Student: The target is a SPOR domain-containing protein from Gammaproteobacteria, and its site mixes nonpolar side chains, charges of both signs and loop backbone. How does a 70-residue minibinder cover the greasy parts while satisfying the polar ones?

The target sequence: MNTSELKQKLLEEGCNPNNFCIGSSGVMSDVYCLSENYGKWSIFYTERGLNSKPIYESRNEAEACEFYYNQIMAIEHWHNVGFFESDEPALKLQQELEFAGIKAIRNDMPPLKAGGPNIRRVFVIGKDIFKVKDMYASLPLKNA

The starting binder: MKFRPLTEKETELLEEFLEETKIEEITQESLKDFLKSKGYDPGKDPDDEDIFYKLLEYIQAIIEYLNAFQ

In silico complex, binder last:
């Protein structure tokens, strides 16, 4: 498996793109990265701009991709399906998901603006994102 | 995941950064440069570095939200 096939496979398994990094990390933190330098593939963890020593290295792309695949598949992948400034739409979404047999998780965040509302966030796990995409025209659901 | 509440000042910094920075130009380096332009010294001052990572968590959540709609 090459890196293009790896990315496609991770997405098909319901992994969140924010939990894996193939190549440049951009703004990402607290994520395992797979990168190549001079024909050597390395897997390392990045946190607060610091890269760990590689936890795995190989000159064989397929071996590195297989190791990385297993590393990422061990993560519980949360997908944001709702992002609201009030409780009512978040609770409604949770109820709709639970009625459909889909586990809904809340992970709210503090306000983005001074004096503003808390942000209510609703998540689903792994492959359940595909079921939710079939239920709604566009995700995440937001304030109207 | 844990989000520490932003102070009023930190909220103002976040709003200003997002207002003046295009989403494709948002990086850890552009955030550090922005904070330096406001008189902070992330990389040397531990309190300012903590502000940097605190804001970065919010930015990552905001980018996730924006990118989910491609």
């Amino acid at each position: 498996m090459n890196t293009s096939e790896l990315k496609q496979k991770l997405l098909e398994e319901g992994c969140n793109p924010n939990n894996f990094c193939i190549g440049s990390s951009g703004v990402m933190s607290d994520v395992y990265c797979l990168s190549e330098n001079y024909g050597k593939w390395s897997i390392f963890y990045t946190e607060r701009g610091l890269n760990s020593k590689p936890i795995y290295e190989s000159r064989n792309e397929a071996e590195a991709c297989e190791f990385y695949y297993n590393q990422i598949m061990a993560i519980e992948h949360w997908h944001n399906v709702g992002f609201f400034e009030s409780d009512e739409p978040a609770l409604k979404l949770q109820q709709e998901l639970e009625f459909a047999g889909i586990k809904a998780i809340r992970n709210d965040m503090p306000p983005l603006k001074a004096g503003g509302p808390n942000i209510r966030r609703v998540f689903v796990i792994g492959k359940d994102i595909f079921k939710v995409k079939d239920m709604y025209a566009s995700l995440p659901l937001k304030n109207a | 995941m844990k989000f520490r509440p932003l102070t009023e000042k930190e909220t103002e910094l976040l709003e200003e950064f997002l207002e003046e920075t295009k989403i494709e130009e948002i990086t850890q380096e552009s955030l550090k440069d922005f904070l330096k332009s406001k008189g902070y010294d992330p990389g040397k001052d531990p309190d300012d570095e903590d502000i940097f990572y605190k804001l970065l968590e919010y930015i990552q959540a905001i980018i996730e939200y924006l990118n989910a709609f491609q």

Tutor: We can follow the mutations, bearing in mind that every structure and binding outcome here is computed rather than measured. Each design is compared with the template, meaning the best design so far. That is initially the starting binder, which cannot be placed reliably on the target.

Student: The first design makes Gln28Val in the binder's second helix, with no known contacts to go by. What happens?

Tutor: Computed binding stays about level, and the template is unchanged. The valine variant has no dependable placement either.

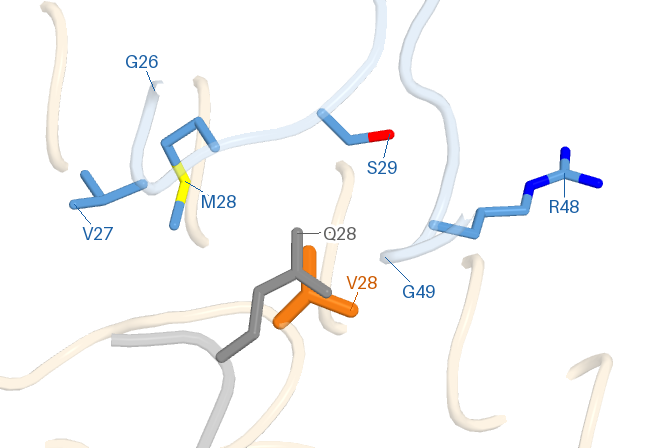
Gln28Val near target Gly26 to Ser29, Arg48 and Gly49, with the old side chain gray, the new one orange and target residues blue. Only one of the repeated predictions is pictured each time, with dashes for its possible hydrogen bonds; the description keeps to bonds found in a majority of the models.

Student: What about Glu8Gly, which removes an acidic side chain from the binder's first helix?

Tutor: It is predicted to impair binding. Glycine tends to loosen helices, but there is no settled interface to explain the result.

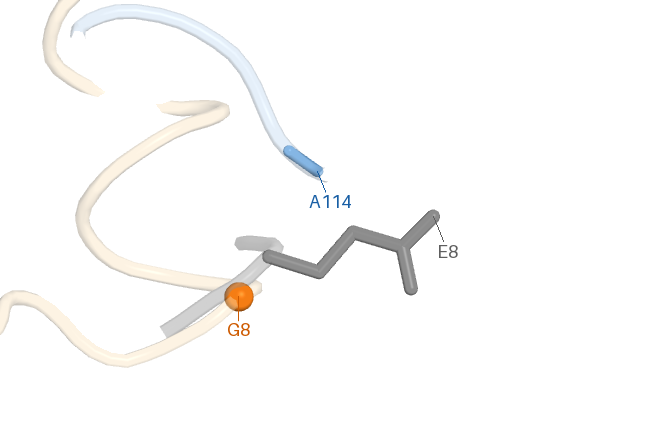
Glu8Gly beside target Ala114.

Student: And Leu14Ser in the first helix, together with Glu64His in the third?

Tutor: Computed binding goes down. The binder's position remains uncertain, and neither mutation can be blamed separately.

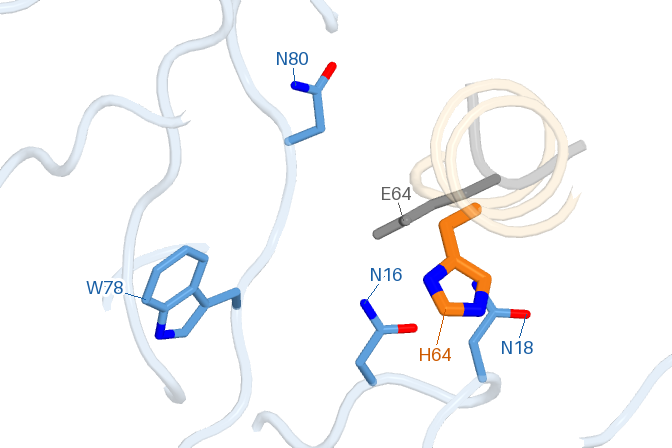
Glu64His with target Asn16, Asn18, Trp78 and Asn80.

Student: Suppose two aromatics become aliphatic, with Phe3Ile in the binder's opening loop and Tyr53Leu in its third helix?

Tutor: The pair is predicted to destabilize the complex. Losing a flat ring may matter, though no reliable contacts support that guess.

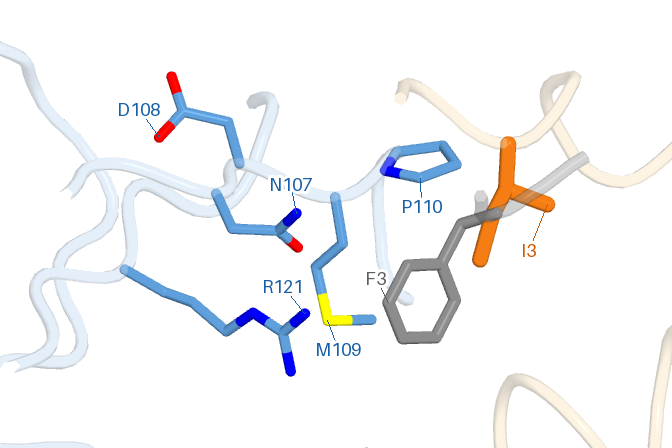
Phe3Ile with target Asn107 to Pro110 and Arg121.

Student: How does Gln60Ala fare, trimming a polar side chain in the third helix?

Tutor: Predicted binding falls. The design still lacks a trustworthy placement, so the cause is unclear.

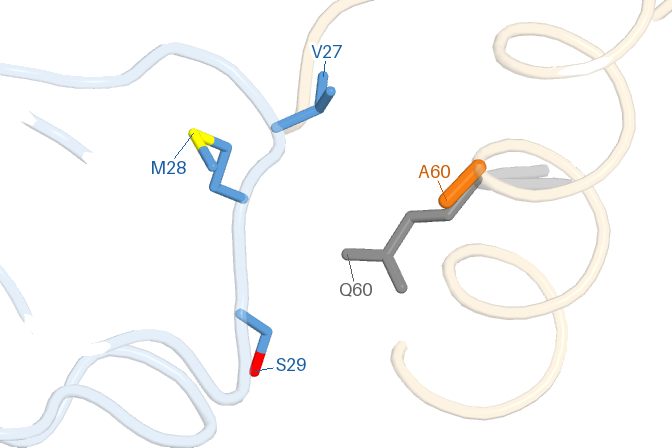
Gln60Ala near target Val27, Met28 and Ser29.

Student: Glu8Asp keeps the charge in the first helix but shortens its reach. What follows?

Tutor: Computed binding goes down, again without a defined interface. Aspartate and glycine both favor helices less than glutamate does, which could account for both results at this position.

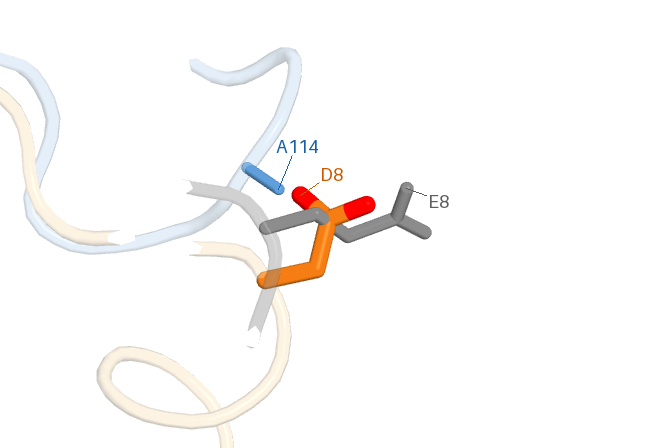
Glu8Asp beside target Ala114.

Student: What does Tyr53Trp do, exchanging one aromatic for another in the third helix?

Tutor: The modelled interface improves, and this becomes the template. The binder now takes a definite position, with Trp53 against target Arg48 and Gly49. The broad indole plausibly suits the flat surface offered by an arginine and a glycine's exposed backbone.

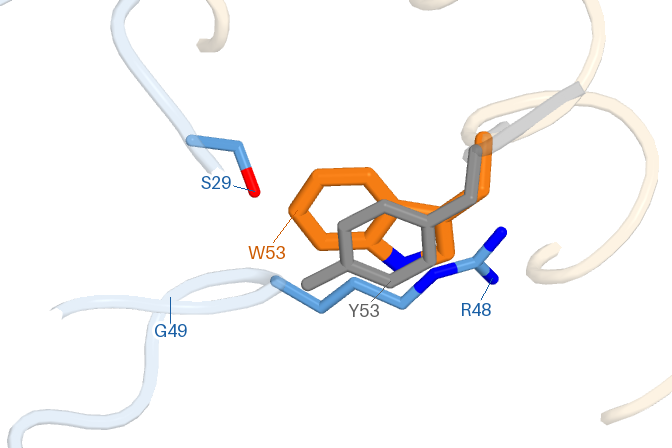
Tyr53Trp with target Ser29, Arg48 and Gly49.

Student: In this template, Phe3 in the binder's opening loop rests against target Met109, Pro110 and Arg121. What happens with Phe3Gln?

Tutor: Computed binding drops sharply, and the binder loses its defined position. A polar amide is probably a poor substitute for a ring lying against methionine, proline and arginine's long side chain.

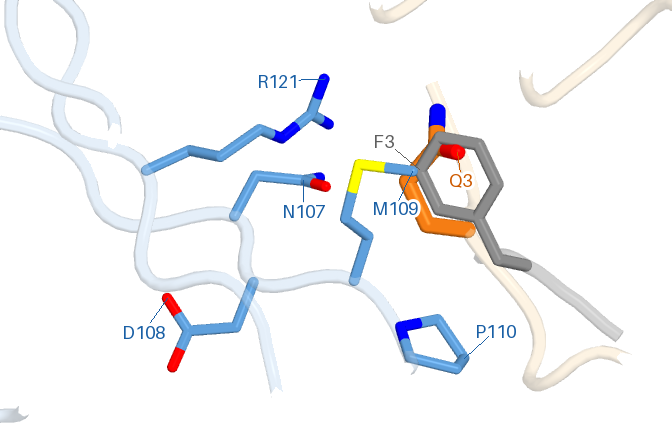
Phe3Gln laid onto the earlier design's pose, with target Asn107 to Pro110 and Arg121.

Student: Binder Glu15, in the first helix, touches target Lys113 and hydrogen-bonds to the backbone of Ala114. How about Glu15Val?

Tutor: It is predicted to destabilize the complex greatly, leaving no reliable placement. Valine's side chain can neither make that hydrogen bond nor complement the lysine's charge, and its branching may also strain the helix.

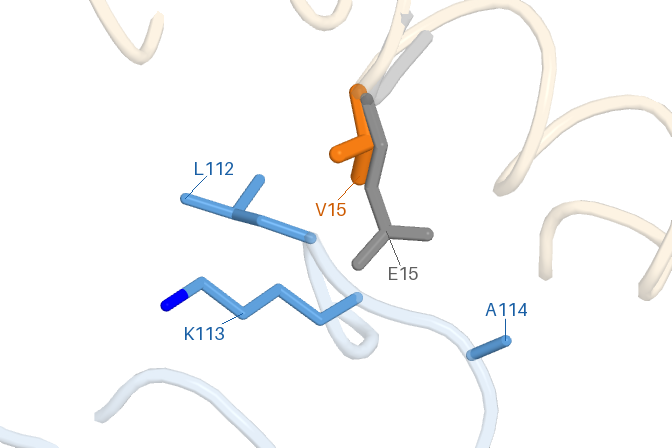
Glu15Val superimposed on the earlier design's pose, with target Leu112, Lys113 and Ala114.

Student: And Trp53Val, at the binder residue lying against target Arg48 and Gly49?

Tutor: The modelled interface deteriorates severely, and the placement becomes uncertain. Valine presumably covers too little surface. Since tyrosine also gives no settled position, the tryptophan's size and shape seem to matter beyond aromaticity alone.

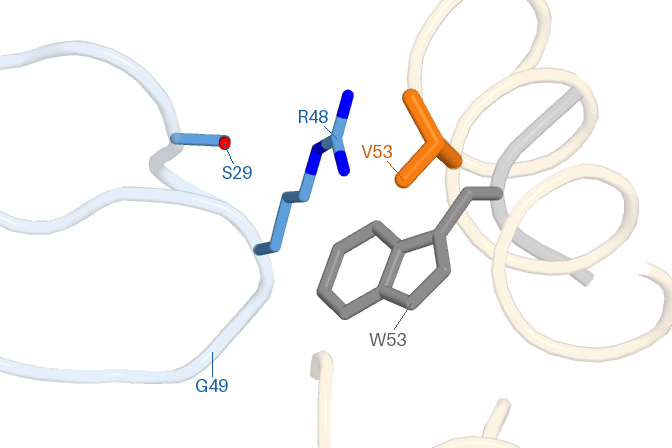
Trp53Val with target Ser29, Arg48 and Gly49.

Student: Another design combines Phe3Lys with Ala61Asn. Phe3 contacts target Met109, Pro110 and Arg121, and Ala61 meets the same methionine from the third helix. What is predicted?

Tutor: A large loss of computed binding, with no dependable arrangement of the chains. Both mutations put polar groups beside target Met109, which likely prefers nonpolar neighbors, but their effects cannot be separated.

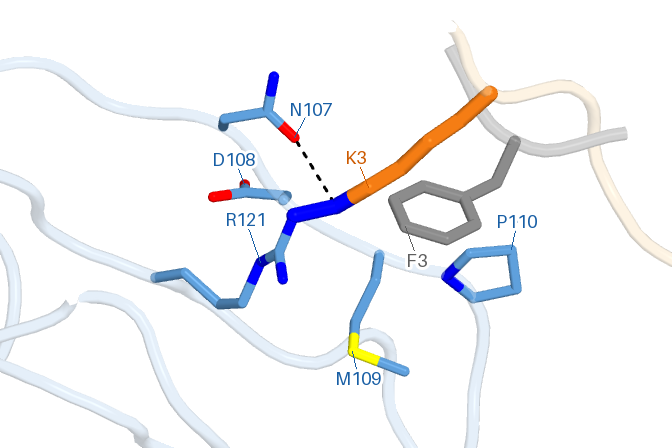
Phe3Lys with target Asn107 to Pro110 and Arg121.

Student: Thr11Ser removes a methyl group in the first helix, where threonine touches target Lys113 and Ala114. Does it matter?

Tutor: Computed binding goes up, so Ser11 joins Trp53 in the template. Serine keeps both contacts. Binder Pro5 now meets target Pro110, binder Glu8 meets target Ala114, and binder Glu15 forms a salt bridge with target Lys113, while binder Tyr58 leaves Pro110. The smaller side chain may let this target loop settle closer.

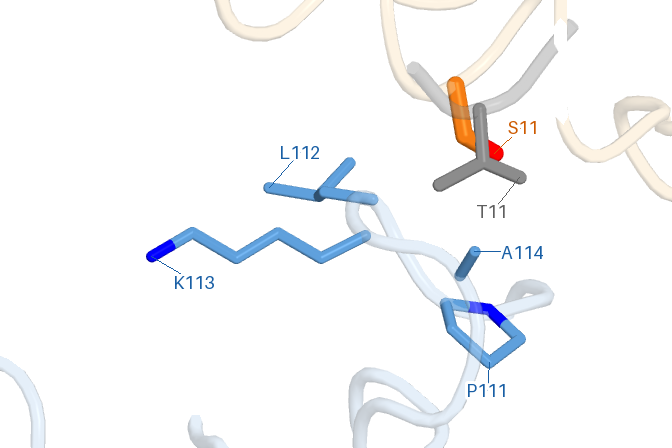
Thr11Ser with target Pro111 to Ala114.

Student: Binder Glu57, in the third helix, forms a salt bridge with target Arg48 and lies near target Asp30. What does Glu57Asp do?

Tutor: It is predicted to stabilize the complex and is carried forward. Asp57 keeps the bridge without approaching Asp30 closely, which probably eases repulsion. Elsewhere, binder Ser11 gains a hydrogen bond to the backbone of target Ala114. Binder Glu15 loses its packing against target Lys113, and binder Asp50 loses its own bridge to Arg48.

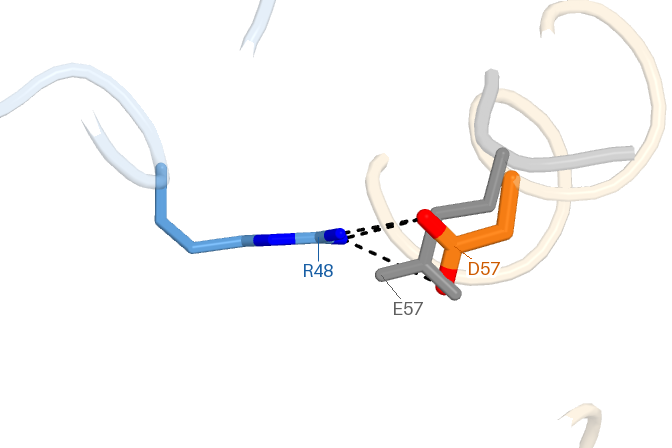
Glu57Asp beside target Arg48.

Student: How about Ala61Leu with Glu64Asp in the third helix? The alanine contacts target Met109, and the glutamate contacts target Asn18.

Tutor: Together they are predicted to impair binding severely, and the binder can no longer be placed with confidence. Leucine may overcrowd a space that fits alanine, though this design doesn't isolate it.

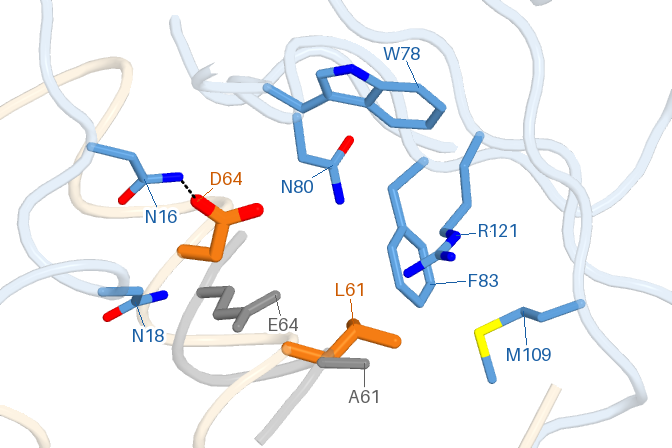
Ala61Leu and Glu64Asp with target residues including Asn16, Asn18, Phe83 and Met109.

Student: Binder Gln28 lies against target Val27 and hydrogen-bonds to the backbone of Met28, while binder Leu56, in the third helix, grazes Val27. What comes of Gln28Glu with Leu56Phe?

Tutor: Computed binding is essentially unchanged, so the template stays. Glu28 only brushes target Met28 and Ser29, while Phe56 rests on Ser29. Binder Asp57 comes near target Asp30, and binder Pro5 leaves target Pro110. The new packing may offset those costs.

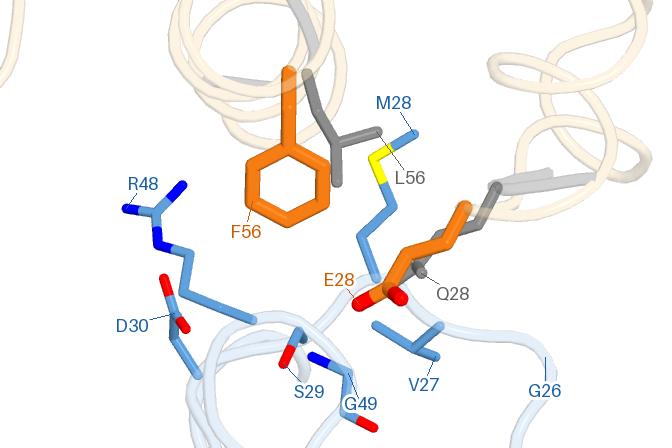
Gln28Glu and Leu56Phe with target Gly26 to Asp30, Arg48 and Gly49.

Student: Gln28Asn shortens that same glutamine, and comes with Tyr58Trp in the third helix, where tyrosine touches target Met109 and Leu112. What happens?

Tutor: The modelled interface deteriorates greatly. Asn28 keeps the backbone hydrogen bond but leans on target Met28 instead of Val27, and Trp58 adds target Pro111 to the tyrosine's contacts. Binder Leu6 gains a backbone hydrogen bond with target Leu112, and binder Thr27 reaches target Gly26. Binder Pro5 shifts from target Pro110 to Ala114, while binder Phe3 and Glu8 lose target Arg121 and Ala114, respectively. The binder's opening loop appears to rearrange, but these contacts don't explain so large a loss.

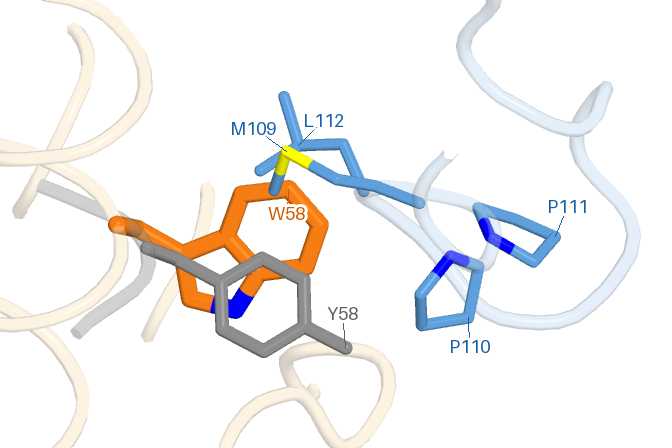
Tyr58Trp with target Met109 to Leu112.

Student: And Gln60Lys with Glu64Asp in the third helix? The glutamine skims target Asn18, Val27 and Met28, and the glutamate rests against Asn18.

Tutor: The pair is predicted to improve binding, and both enter the template. Lys60 hydrogen-bonds to the backbone of target Ser29, and Asp64 to target Asn16. Target Gly26 gains a contact with binder Thr27 and a backbone hydrogen bond with binder Gln28. These gains may outweigh binder Asp57 nearing target Asp30, and binder Glu8 and Tyr65 losing target Ala114 and Pro140, respectively. Neither mutation earns the credit alone, but Asp64 being tolerated here casts more suspicion on Ala61Leu earlier.

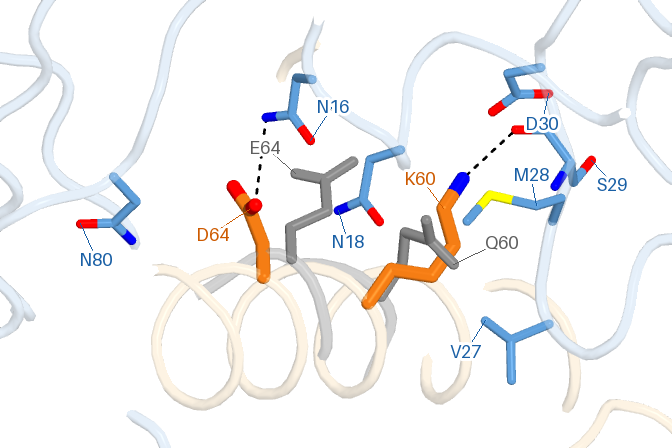
Gln60Lys and Glu64Asp with target Asn16, Asn18, Val27 to Asp30 and Asn80.

Student: What about Ile59Leu with Tyr65Asn, also in the third helix? Ile59 has no consistent target contact, while Tyr65 lies across target Asn80, Val81, Gly82, Phe83, Leu139 and Leu141.

Tutor: Computed binding holds about steady, and the template is retained. Leu59 makes no lasting contact either. Asn65 touches target Asn80 and Phe83 and hydrogen-bonds to both the backbone and side chain of Asn80, perhaps compensating for the lost aromatic surface.

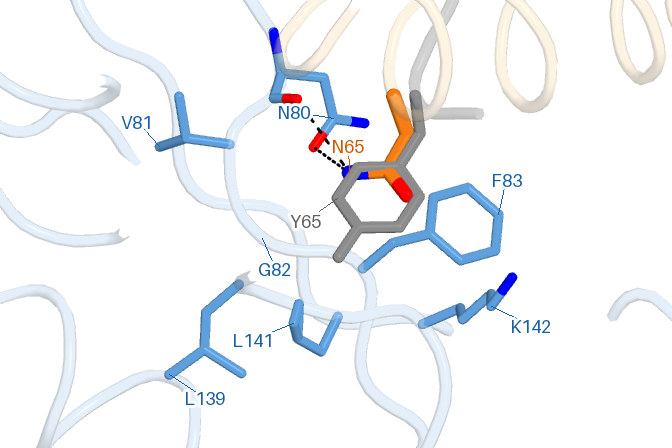
Tyr65Asn with target Asn80 to Phe83, Leu139, Leu141 and Lys142.

Student: Which design comes out best overall?

Tutor: The one carrying Thr11Ser, Tyr53Trp, Glu57Asp, Gln60Lys and Glu64Asp. Its predicted binding is far better than the starting binder's, and its interface is modelled with confidence.

Its sequence: MKFRPLTEKESELLEEFLEETKIEEITQESLKDFLKSKGYDPGKDPDDEDIFWKLLDYIKAIIDYLNAFQ

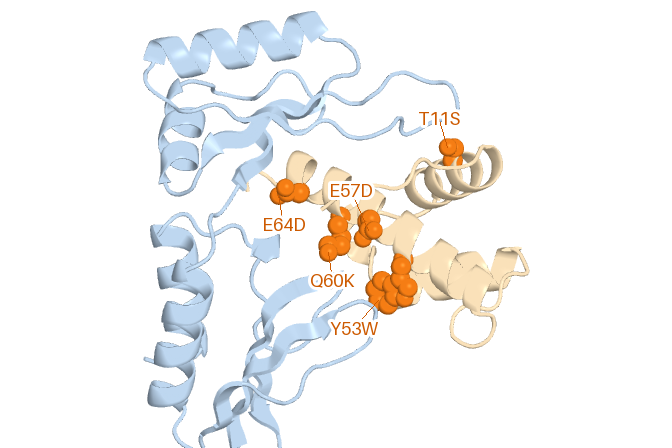
The whole final complex, with the target pale blue, the binder pale orange and side chains that differ from the start as orange spheres.

Student: So what does this target want from a binder?

Tutor: The predictions favor two aromatic anchors: tryptophan at binder position 53 against target Arg48 and Gly49, and phenylalanine at position 3 against target Met109, Pro110 and Arg121. Binder Tyr58 and a small Ala61 also appear to suit Met109, although that evidence comes from paired mutations.

Around these, they favor polar groups of suitable reach. Binder Ser11 and Glu15 suit the target loop from Leu112 to Ala114, and binder Asp57 pairs with target Arg48, though target Asp30 remains close. Binder Lys60 and Asp64, taken together, add hydrogen bonds to target Ser29 and Asn16, while binder Gln28 holds the backbone of target Gly26 and Met28. Position 65 seems to accept either broad packing or hydrogen bonding near target Asn80.

The predictions argue against shrinking the tryptophan, making position 3 polar or putting valine at 15, and less certainly against added bulk at 58 or 61. New contacts alone are no assurance of better computed binding.